# A nanobody against a bacterial 4Fe-4S ferredoxin domain protein

The target is a bacterial 4Fe-4S ferredoxin iron-sulfur binding domain protein, or possibly one domain of it: MNKKYAMAYIVDRCVDCKACMVACKAEWEVPADHFRTHIDTGISPDRSVNMRMHFLPNQCNHCDDAPCVTVCPTKASHKREDGVVYVTRSRCVGCKYCIVSCPYDARFFNHDLGVAEKCTFCLPRITEGLEPACVTTCPGNVRVFGDLNDQDSEISLLLKDAAEKHYKVWKLREDIGTRPNIYYIQK

The starting binder is a nanobody of 122 residues: QVQLQESGGGSVQPGGSLTLSCAASGYTSSIYMQGWFRQAPGKENEGVAAILVDPKKITYADSVKGRFTISRDNAKDTVYLRMNSLKPEDTAIYYCASLQPGESPRPLPLYWGQGTQVTVSS

Computed backbone of the complex, before any changes:
Amino acid sequence: MNKKYAMAYIVDRCVDCKACMVACKAEWEVPADHFRTHIDTGISPDRSVNMRMHFLPNQCNHCDDAPCVTVCPTKASHKREDGVVYVTRSRCVGCKYCIVSCPYDARFFNHDLGVAEKCTFCLPRITEGLEPACVTTCPGNVRVFGDLNDQDSEISLLLKDAAEKHYKVWKLREDIGTRPNIYYIQK
Amino acid sequence: QVQLQESGGGSVQPGGSLTLSCAASGYTSSIYMQGWFRQAPGKENEGVAAILVDPKKITYADSVKGRFTISRDNAKDTVYLRMNSLKPEDTAIYYCASLQPGESPRPLPLYWGQGTQVTVSS
């Protein structure tokens, strides 16, 4: 069975230390004015919980029905069998349609390389059995990465526990039909 | 059925202007994104300009920025590309494209027009 990589954020644990942002930039030499992951200040989802300030990590949602893949004229942007949405740089012609189509603002244009750039779930690291740099560096263990097709994976067990305990679990902009793979969890 | 109808193509001298339009019909709900691609002979498709409907976001290819303007008439689901200061390298077939939100079981569908020729020659 192919892997299905995803990420979950236990948002109650985030204290806005920005270690994840720095580790990602250092690992991938992300340009000074851009980030593959951010921490935003937000309010809990409006429908079922008390209004509280939260620090909300974000990144590419590695969508199952990704608009960035659909609009790419050369298939430089594609979805891998393991669920990672990836940009093959040699095929990218720099049209920027993927950037504007993303409802998460997860992509930017790298002017030095002439291509679109985004979070890759740290693909070179995870193919060697390591975790993404943002996961490894997080002192609060906010970020949980793993294979949703593995019932014993940490992320699978976390999502099962959250459902059993009736914690608030949500995804961003599901209304668009992207089928995102980043889960937000709040007690 | 979704249909896209381009118009406004033609021949102009360098420095001239053209406005392309693309009327979309057959939609009963919102459109997520509309835009223009072009293909010159022997080259790959190039994105020219695009507009995301809500929230509104606009992008242009670097080669046309400052010369081309994309706009949209929300009431008519019609997108326009005003092209000023045209150059011979702008010669291409221009295609309108429209992306609609996904509805199960269909992913986000991308619709294309048949294209309209723009020729800039001295």

The target site combines helical residues, including P67, T70, V71, Y97, V100, S101 and I176, with loop residues such as D65, K96 and D105. The nanobody meets it with all three CDR loops and part of its framework. Numbering runs sequentially along each chain, without an antibody scheme.

Every structure and outcome here is a computational prediction, and nothing has been assayed. Each variant edits the baseline, the best design so far, and is compared with it.

## 1. Y32→N + G102→R

Y32 in CDR1 packs against the target's S101 and I176 and hydrogen-bonds to the S101 backbone. G102 in CDR3 shares a backbone hydrogen bond with target I176.

The variant is expected to be a much weaker binder and is dropped. No reliable complex emerges. Asparagine may be too small to replace the ring, or arginine too large for the glycine's place.

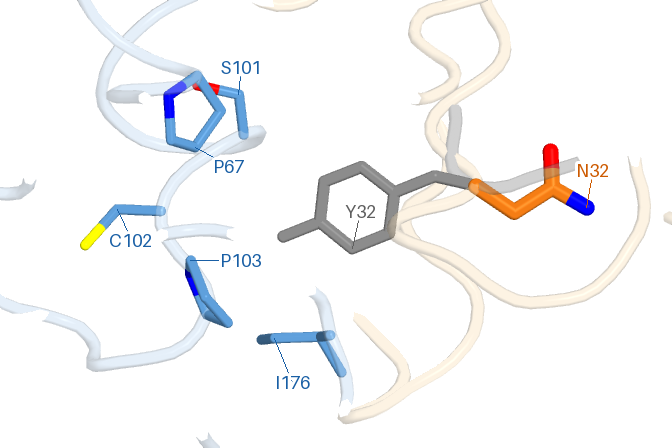
Y32→N near target S101 and I176, with the old side chain gray, the new one orange and target residues blue. Here and below, any dashes link polar atoms that lie close in one sampled model; the text counts only contacts that most of the models share.

## 2. Q34→M + L108→F + P109→Q

L108 in CDR3 rests on the target's D65 and P67. Neither Q34 nor P109 touches the target consistently.

This design is expected to be a stronger binder and becomes the baseline. F108 extends the packing to target T70 and T178, and its backbone hydrogen-bonds to D65, although the binder's G102 loses its hydrogen bond. M34 makes no lasting contact and Q109 only grazes T70. The broader ring is the likeliest contributor, but it is not tested alone.

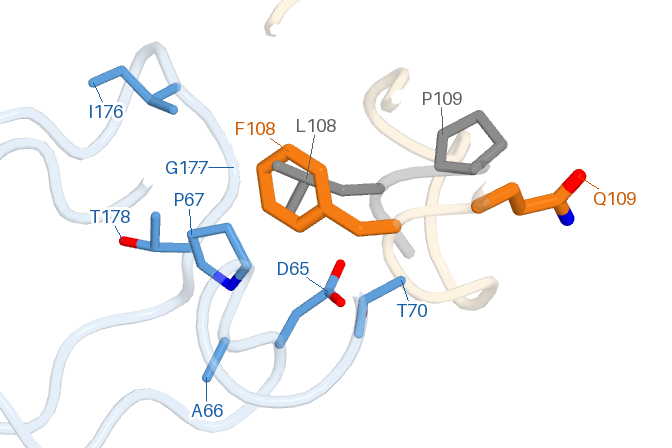
L108→F + P109→Q beside target D65, P67, T70 and T178.

## 3. Y32→I + G35→A + F108→W

Y32 now lies against target P67 as well as S101 and I176. G35 brushes target Y97, and F108 covers the patch around D65.

A much weaker binder is expected, so the baseline stands. The variant has no dependable placement. Removing one ring and enlarging another could each spoil the fit, as could the added methyl at 35.

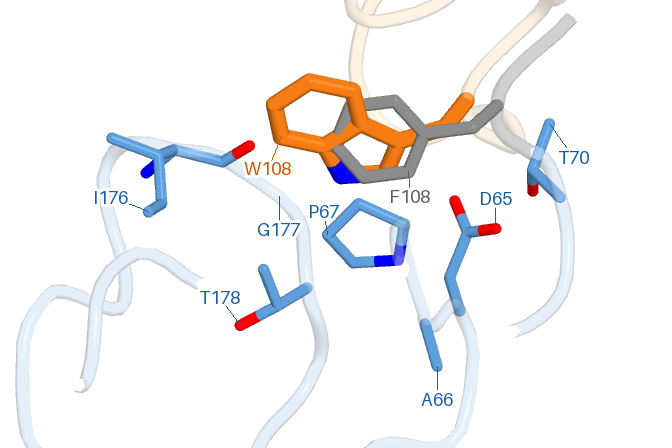
F108→W near target D65, P67, T70 and T178.

## 4. Y32→I + P105→S

Y32 supplies packing and its hydrogen bond to target S101, while P105 in CDR3 has only a glancing contact with target R179.

The pair is set aside as a much weaker binder in prediction, with no trustworthy binding geometry. Isoleucine has neither tyrosine's flat face nor its hydroxyl, which seems the likelier cause, though losing proline may also loosen CDR3.

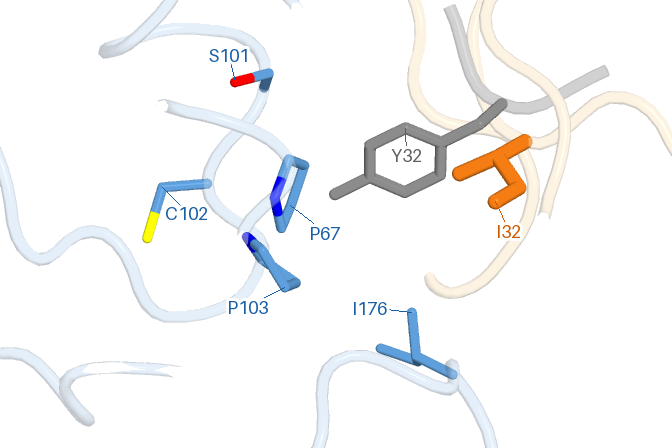
Y32→I beside target P67, S101 and I176.

## 5. L52→Y + L110→N

L52 in CDR2 packs against the target's V100. L110 in CDR3 lightly touches target T70 and V71.

Again the expectation is a much weaker binder, and the edits are discarded. The complex cannot be modelled with confidence. Tyrosine might crowd V100, while asparagine brings a polar amide to a largely nonpolar spot.

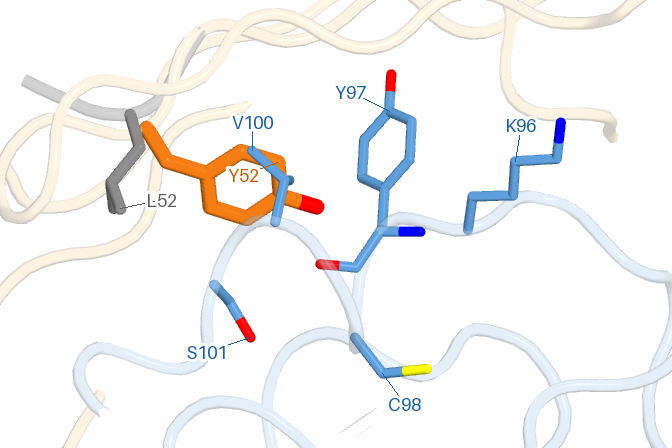
L52→Y near target Y97 and V100, with the variant laid onto the earlier design's pose.

## 6. A50→V + L52→T + R106→S

In CDR2, A50 contacts target Y97 and L52 contacts target V100. R106 in CDR3 just reaches target D65.

The variant is expected to be a weaker binder and is not kept. V50 touches both Y97 and V100, T52 still meets V100, and S106 still skims D65. Elsewhere, the binder's Y32 leaves P67 and F108 loses its hydrogen bond. The β-branched side chains may shift how the nanobody sits, at a cost to distant contacts.

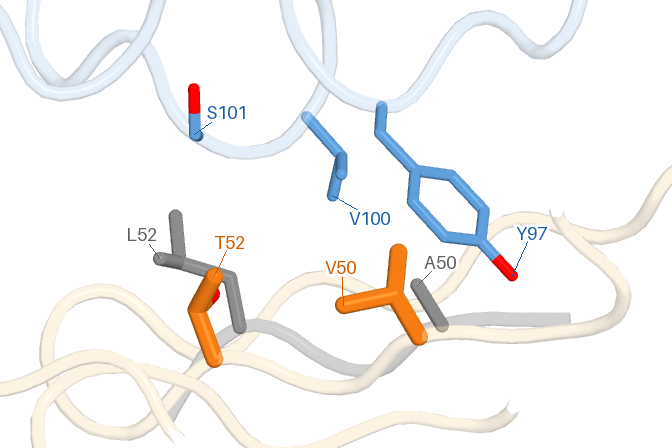
L52→T + A50→V against target Y97, V100 and S101.

## 7. Y32→I + T59→N

Y32 spans target P67, S101 and I176, and T59 in CDR2 leans on target V100.

These edits are expected to give a much weaker binder, leaving the baseline in place. No credible complex forms in the model. Y32→I has now had this result with different partners, which points to the missing tyrosine without clearing T59→N.

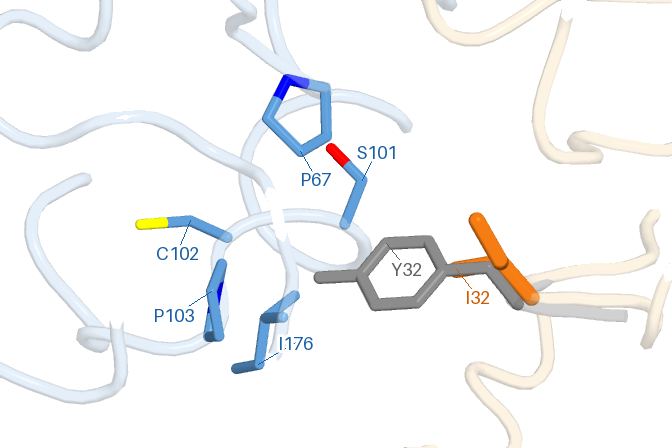
Y32→I near target P67, S101 and I176.

## 8. M33→L + P101→R

M33 in CDR1 lies among the target's V71, Y97, V100 and S101. P101 in CDR3 makes slight contact with target I176.

Expected to be a stronger binder, this variant takes over as the baseline. L33 packs only on S101, while R101 settles against I176. Arginine's long aliphatic stem may suit that isoleucine, and its charge may suit the neighboring target D175. The reduced contact at 33 offers no obvious explanation for the gain.

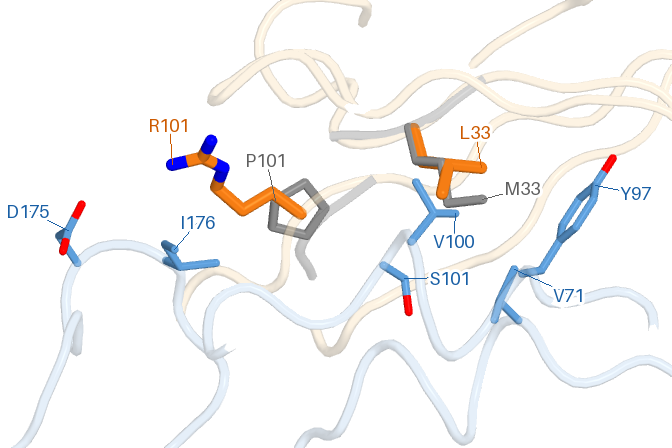
M33→L + P101→R with target V71, Y97, V100, S101 and I176.

## 9. L99→I + R101→L

L99 in CDR3 nestles against target P67, T70 and V71, and R101 lies on target I176.

A weaker binder is the predicted result, and neither edit stays. I99 has no persistent contact and L101 scarcely reaches I176. New contacts elsewhere, including a salt bridge from binder D54 to target R173, evidently fail to compensate. Both replacements are hydrophobic, so shape and reach probably matter here beyond hydrophobicity.

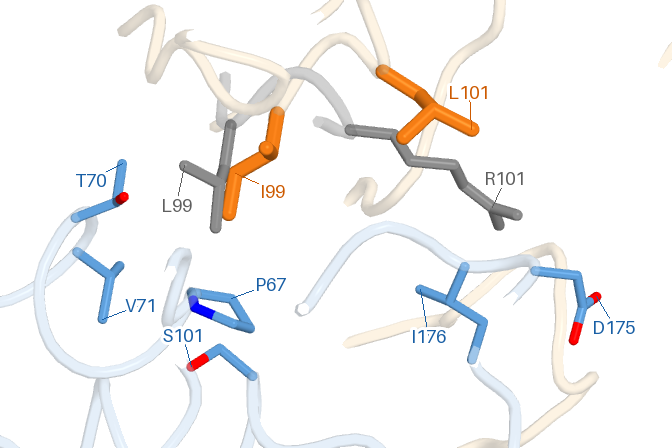
L99→I + R101→L near target P67, T70, V71 and I176.

## 10. K57→R + G102→T

K57 in CDR2 packs on target V100, hydrogen-bonds to the target's C102 backbone and forms a salt bridge with D105. The binder's G102 grazes target I176.

The combination is expected to be a weaker binder and is passed over. R57 retains only the hydrogen bond, and T102 has no regular contact. The lost salt bridge may matter, but so may the backbone freedom given up with glycine.

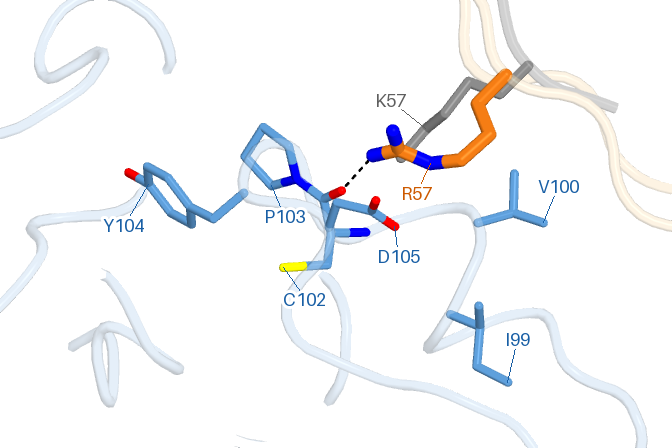
K57→R beside target V100, C102 and D105.

## 11. P107→K + F108→Y

P107 sits at the edge of target D65. F108 bonds to D65 through its backbone and packs on target D65, P67, T70 and T178.

The baseline holds, as this variant is expected to be a weaker binder. Y108 preserves those contacts and adds a hydrogen bond to the target's I176 backbone, while K107 only skims D65. The contacts do not explain the decline; lost proline rigidity or the cost of desolvating a hydroxyl might.

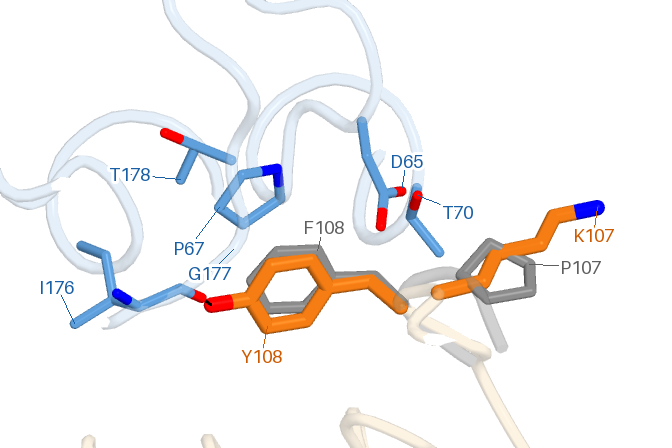
F108→Y + P107→K near target D65, P67, I176 and T178.

## 12. F108→K + L110→F

F108 occupies the patch between target D65 and T178, and L110 now packs on target V71.

The prediction is a much weaker binder with no well-defined position on the target, and the variant is dropped. Despite the acidic D65 nearby, lysine is probably a poor substitute for a broad nonpolar face. F110 could also crowd V71.

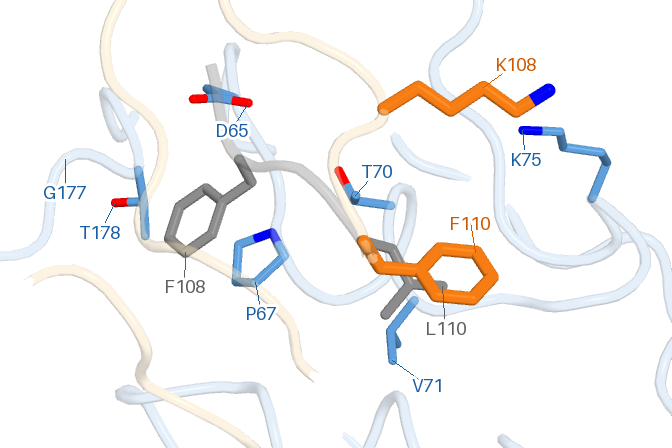
F108→K + L110→F near target D65, P67 and V71, with the variant laid onto the earlier design's pose.

## 13. Y32→V + F108→L

The rings of Y32 and F108 both touch target P67, with Y32 extending to S101 and I176, and F108 to D65, T70 and T178.

With both replaced, the design is expected to be a much weaker binder and is abandoned. V32 loses steady contact altogether. L108 keeps the backbone hydrogen bond and packs on D65 and P67, but misses T70 and T178. The smaller side chains appear unable to span these surfaces.

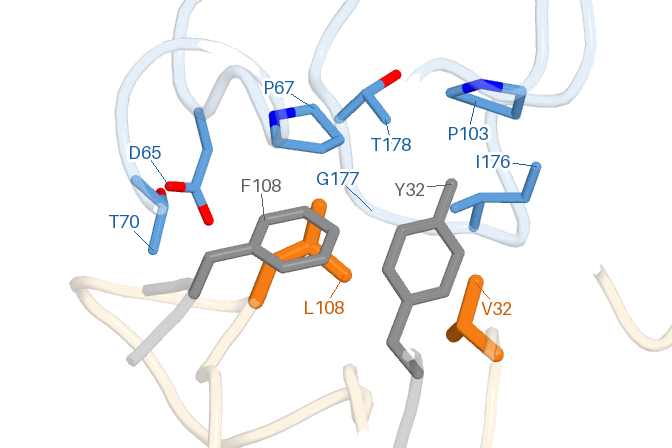
F108→L + Y32→V with target D65, P67, T70, I176 and T178.

## 14. K57→H + G102→F

K57 links to the target's V100, C102 and D105, while the binder's G102 lies just within reach of target I176.

This pair, too, is expected to make a much weaker binder and is not retained. H57 hardly meets D105 and F102 finds no stable partner. Binder P107 gains packing on target D65, but F108 loses its hydrogen bond. Shorter and mostly uncharged, histidine likely cannot replace lysine's salt bridge, and phenylalanine may distort CDR3.

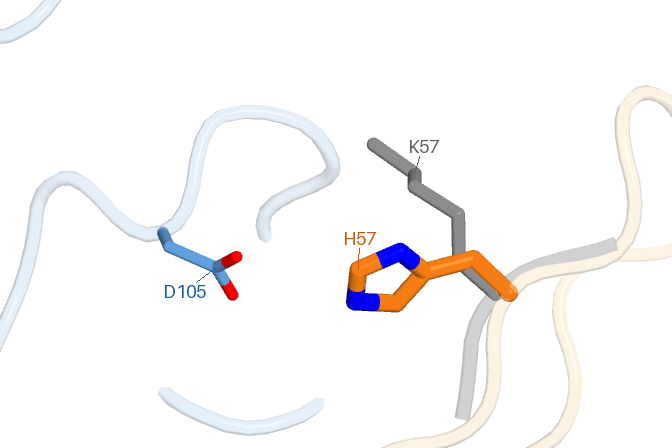
K57→H near target D105, with the old binder laid onto the new pose.

## 15. A50→S + L99→I

A50 packs against target Y97, and L99 against target P67, T70 and V71.

The variant is expected to be a weaker binder, so the baseline is unchanged. S50 only brushes Y97 and V100, and I99 keeps just V71. Binder F37 leaves target P73, and A49 and F108 lose their backbone hydrogen bonds. Binder D54 pairs with target R173 but also nears the like-charged D175. Both variants carrying I99 lose packing there, suggesting that leucine's branching fits better.

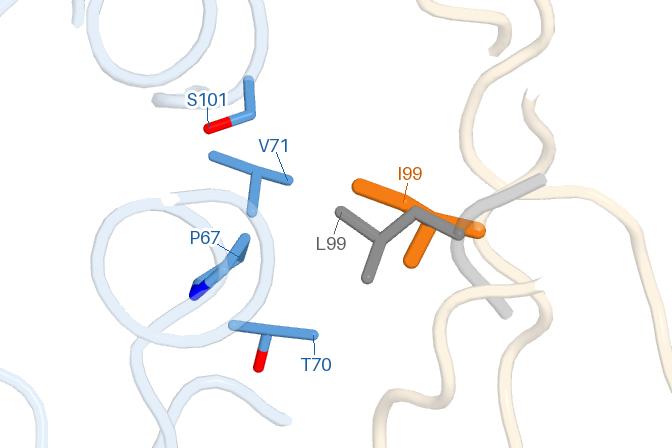
L99→I beside target P67, T70 and V71.

## 16. L52→D + K57→G

L52 and K57 both rest on target V100, and K57 also engages the target's C102 and D105.

A much weaker binder is expected, and the edits go no further. The model finds no convincing arrangement. An acid facing valine and the removal of the salt-bridging side chain are both plausible causes.

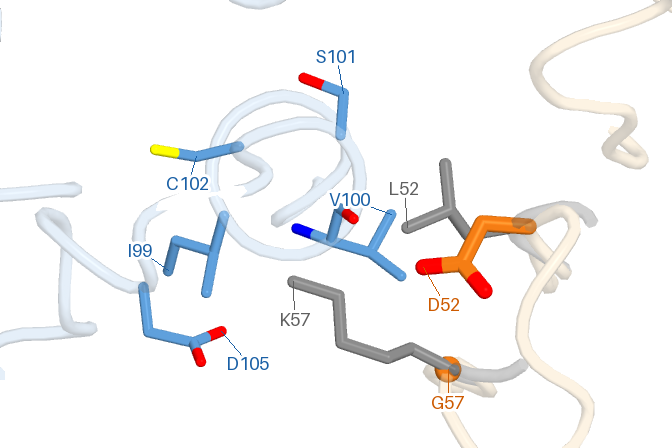
K57→G + L52→D near target V100, C102 and D105, with the variant laid onto the earlier design's pose.

## 17. Y32→H + L33→Y + F108→Y

Y32 and L33 both contact target S101, while Y32 and F108 share target P67.

The baseline remains, since this design is expected to be a much weaker binder. Its placement is unresolved. Y108 allowed a defined complex in variant 11, so suspicion falls mainly on CDR1, where histidine may fall short of tyrosine's reach and Y33 may be too bulky.

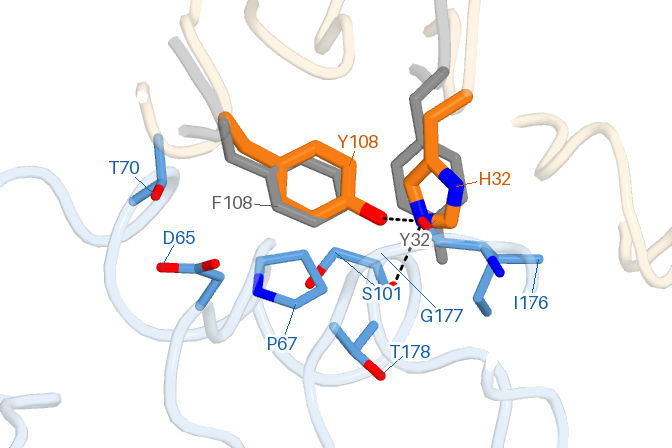
F108→Y + Y32→H near target D65, P67, S101 and I176.

## 18. G35→D + K57→R

G35 makes only marginal contact with target Y97. K57 holds target V100, the C102 backbone and D105.

The variant is expected to be a stronger binder and becomes the baseline. D35 packs on Y97, which also gains packing from binder T59 and a hydrogen bond with the binder's V48 backbone. R57 keeps the V100 contact and D105 salt bridge, though not the bond to C102. Because R57 also appears in the less favorable variant 10, the gain more likely comes from D35 filling space beside Y97, or from the pair together.

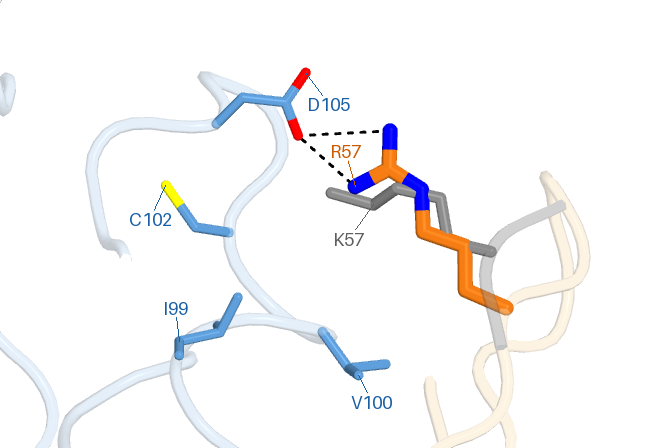
K57→R with target V100, C102 and D105.

## The final design

Variant 18 is the best overall, expected to be a much stronger binder than the start, and its interface is modelled with confidence. It carries M33→L + Q34→M + G35→D + K57→R + P101→R + L108→F + P109→Q.

Its sequence is: QVQLQESGGGSVQPGGSLTLSCAASGYTSSIYLMDWFRQAPGKENEGVAAILVDPKRITYADSVKGRFTISRDNAKDTVYLRMNSLKPEDTAIYYCASLQRGESPRPFQLYWGQGTQVTVSS

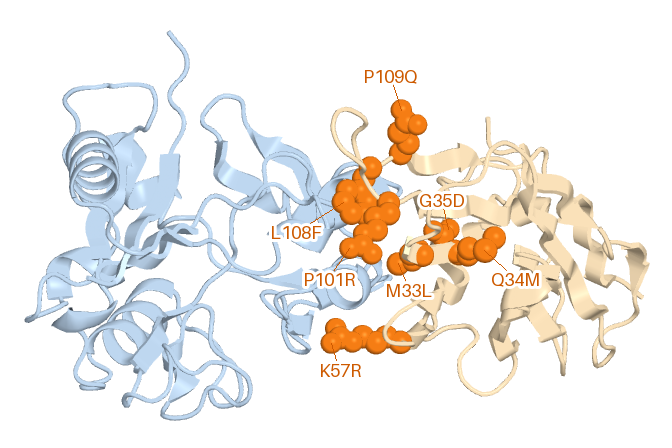
The final complex, with the target pale blue, the binder pale orange and side chains that differ from the start as orange spheres.

## What the target wants

The predictions favor aromatic rings around the target's P67: tyrosine at binder position 32, bonding to the S101 backbone, and phenylalanine at 108, reaching from D65 to T178. Leucine at 99 fits the adjoining T70 and V71.

Target Y97 is enclosed by binder D35, F37, A50 and T59 and hydrogen-bonds with the framework backbone. Target V100 is suited by leucine at 52. Around this core, the models favor complementary charges: a long basic side chain at 57 for target D105, arginine at 101 for target D175 and I176, and aspartate at 62 for target K96.

They disfavor replacing Y32, shrinking F108, β-branching at 99, shortening residue 57 and enlarging G102, and every variant altering A50 or L52 also falls behind. Since edits always come in groups, these preferences are inferences, best supported at position 32.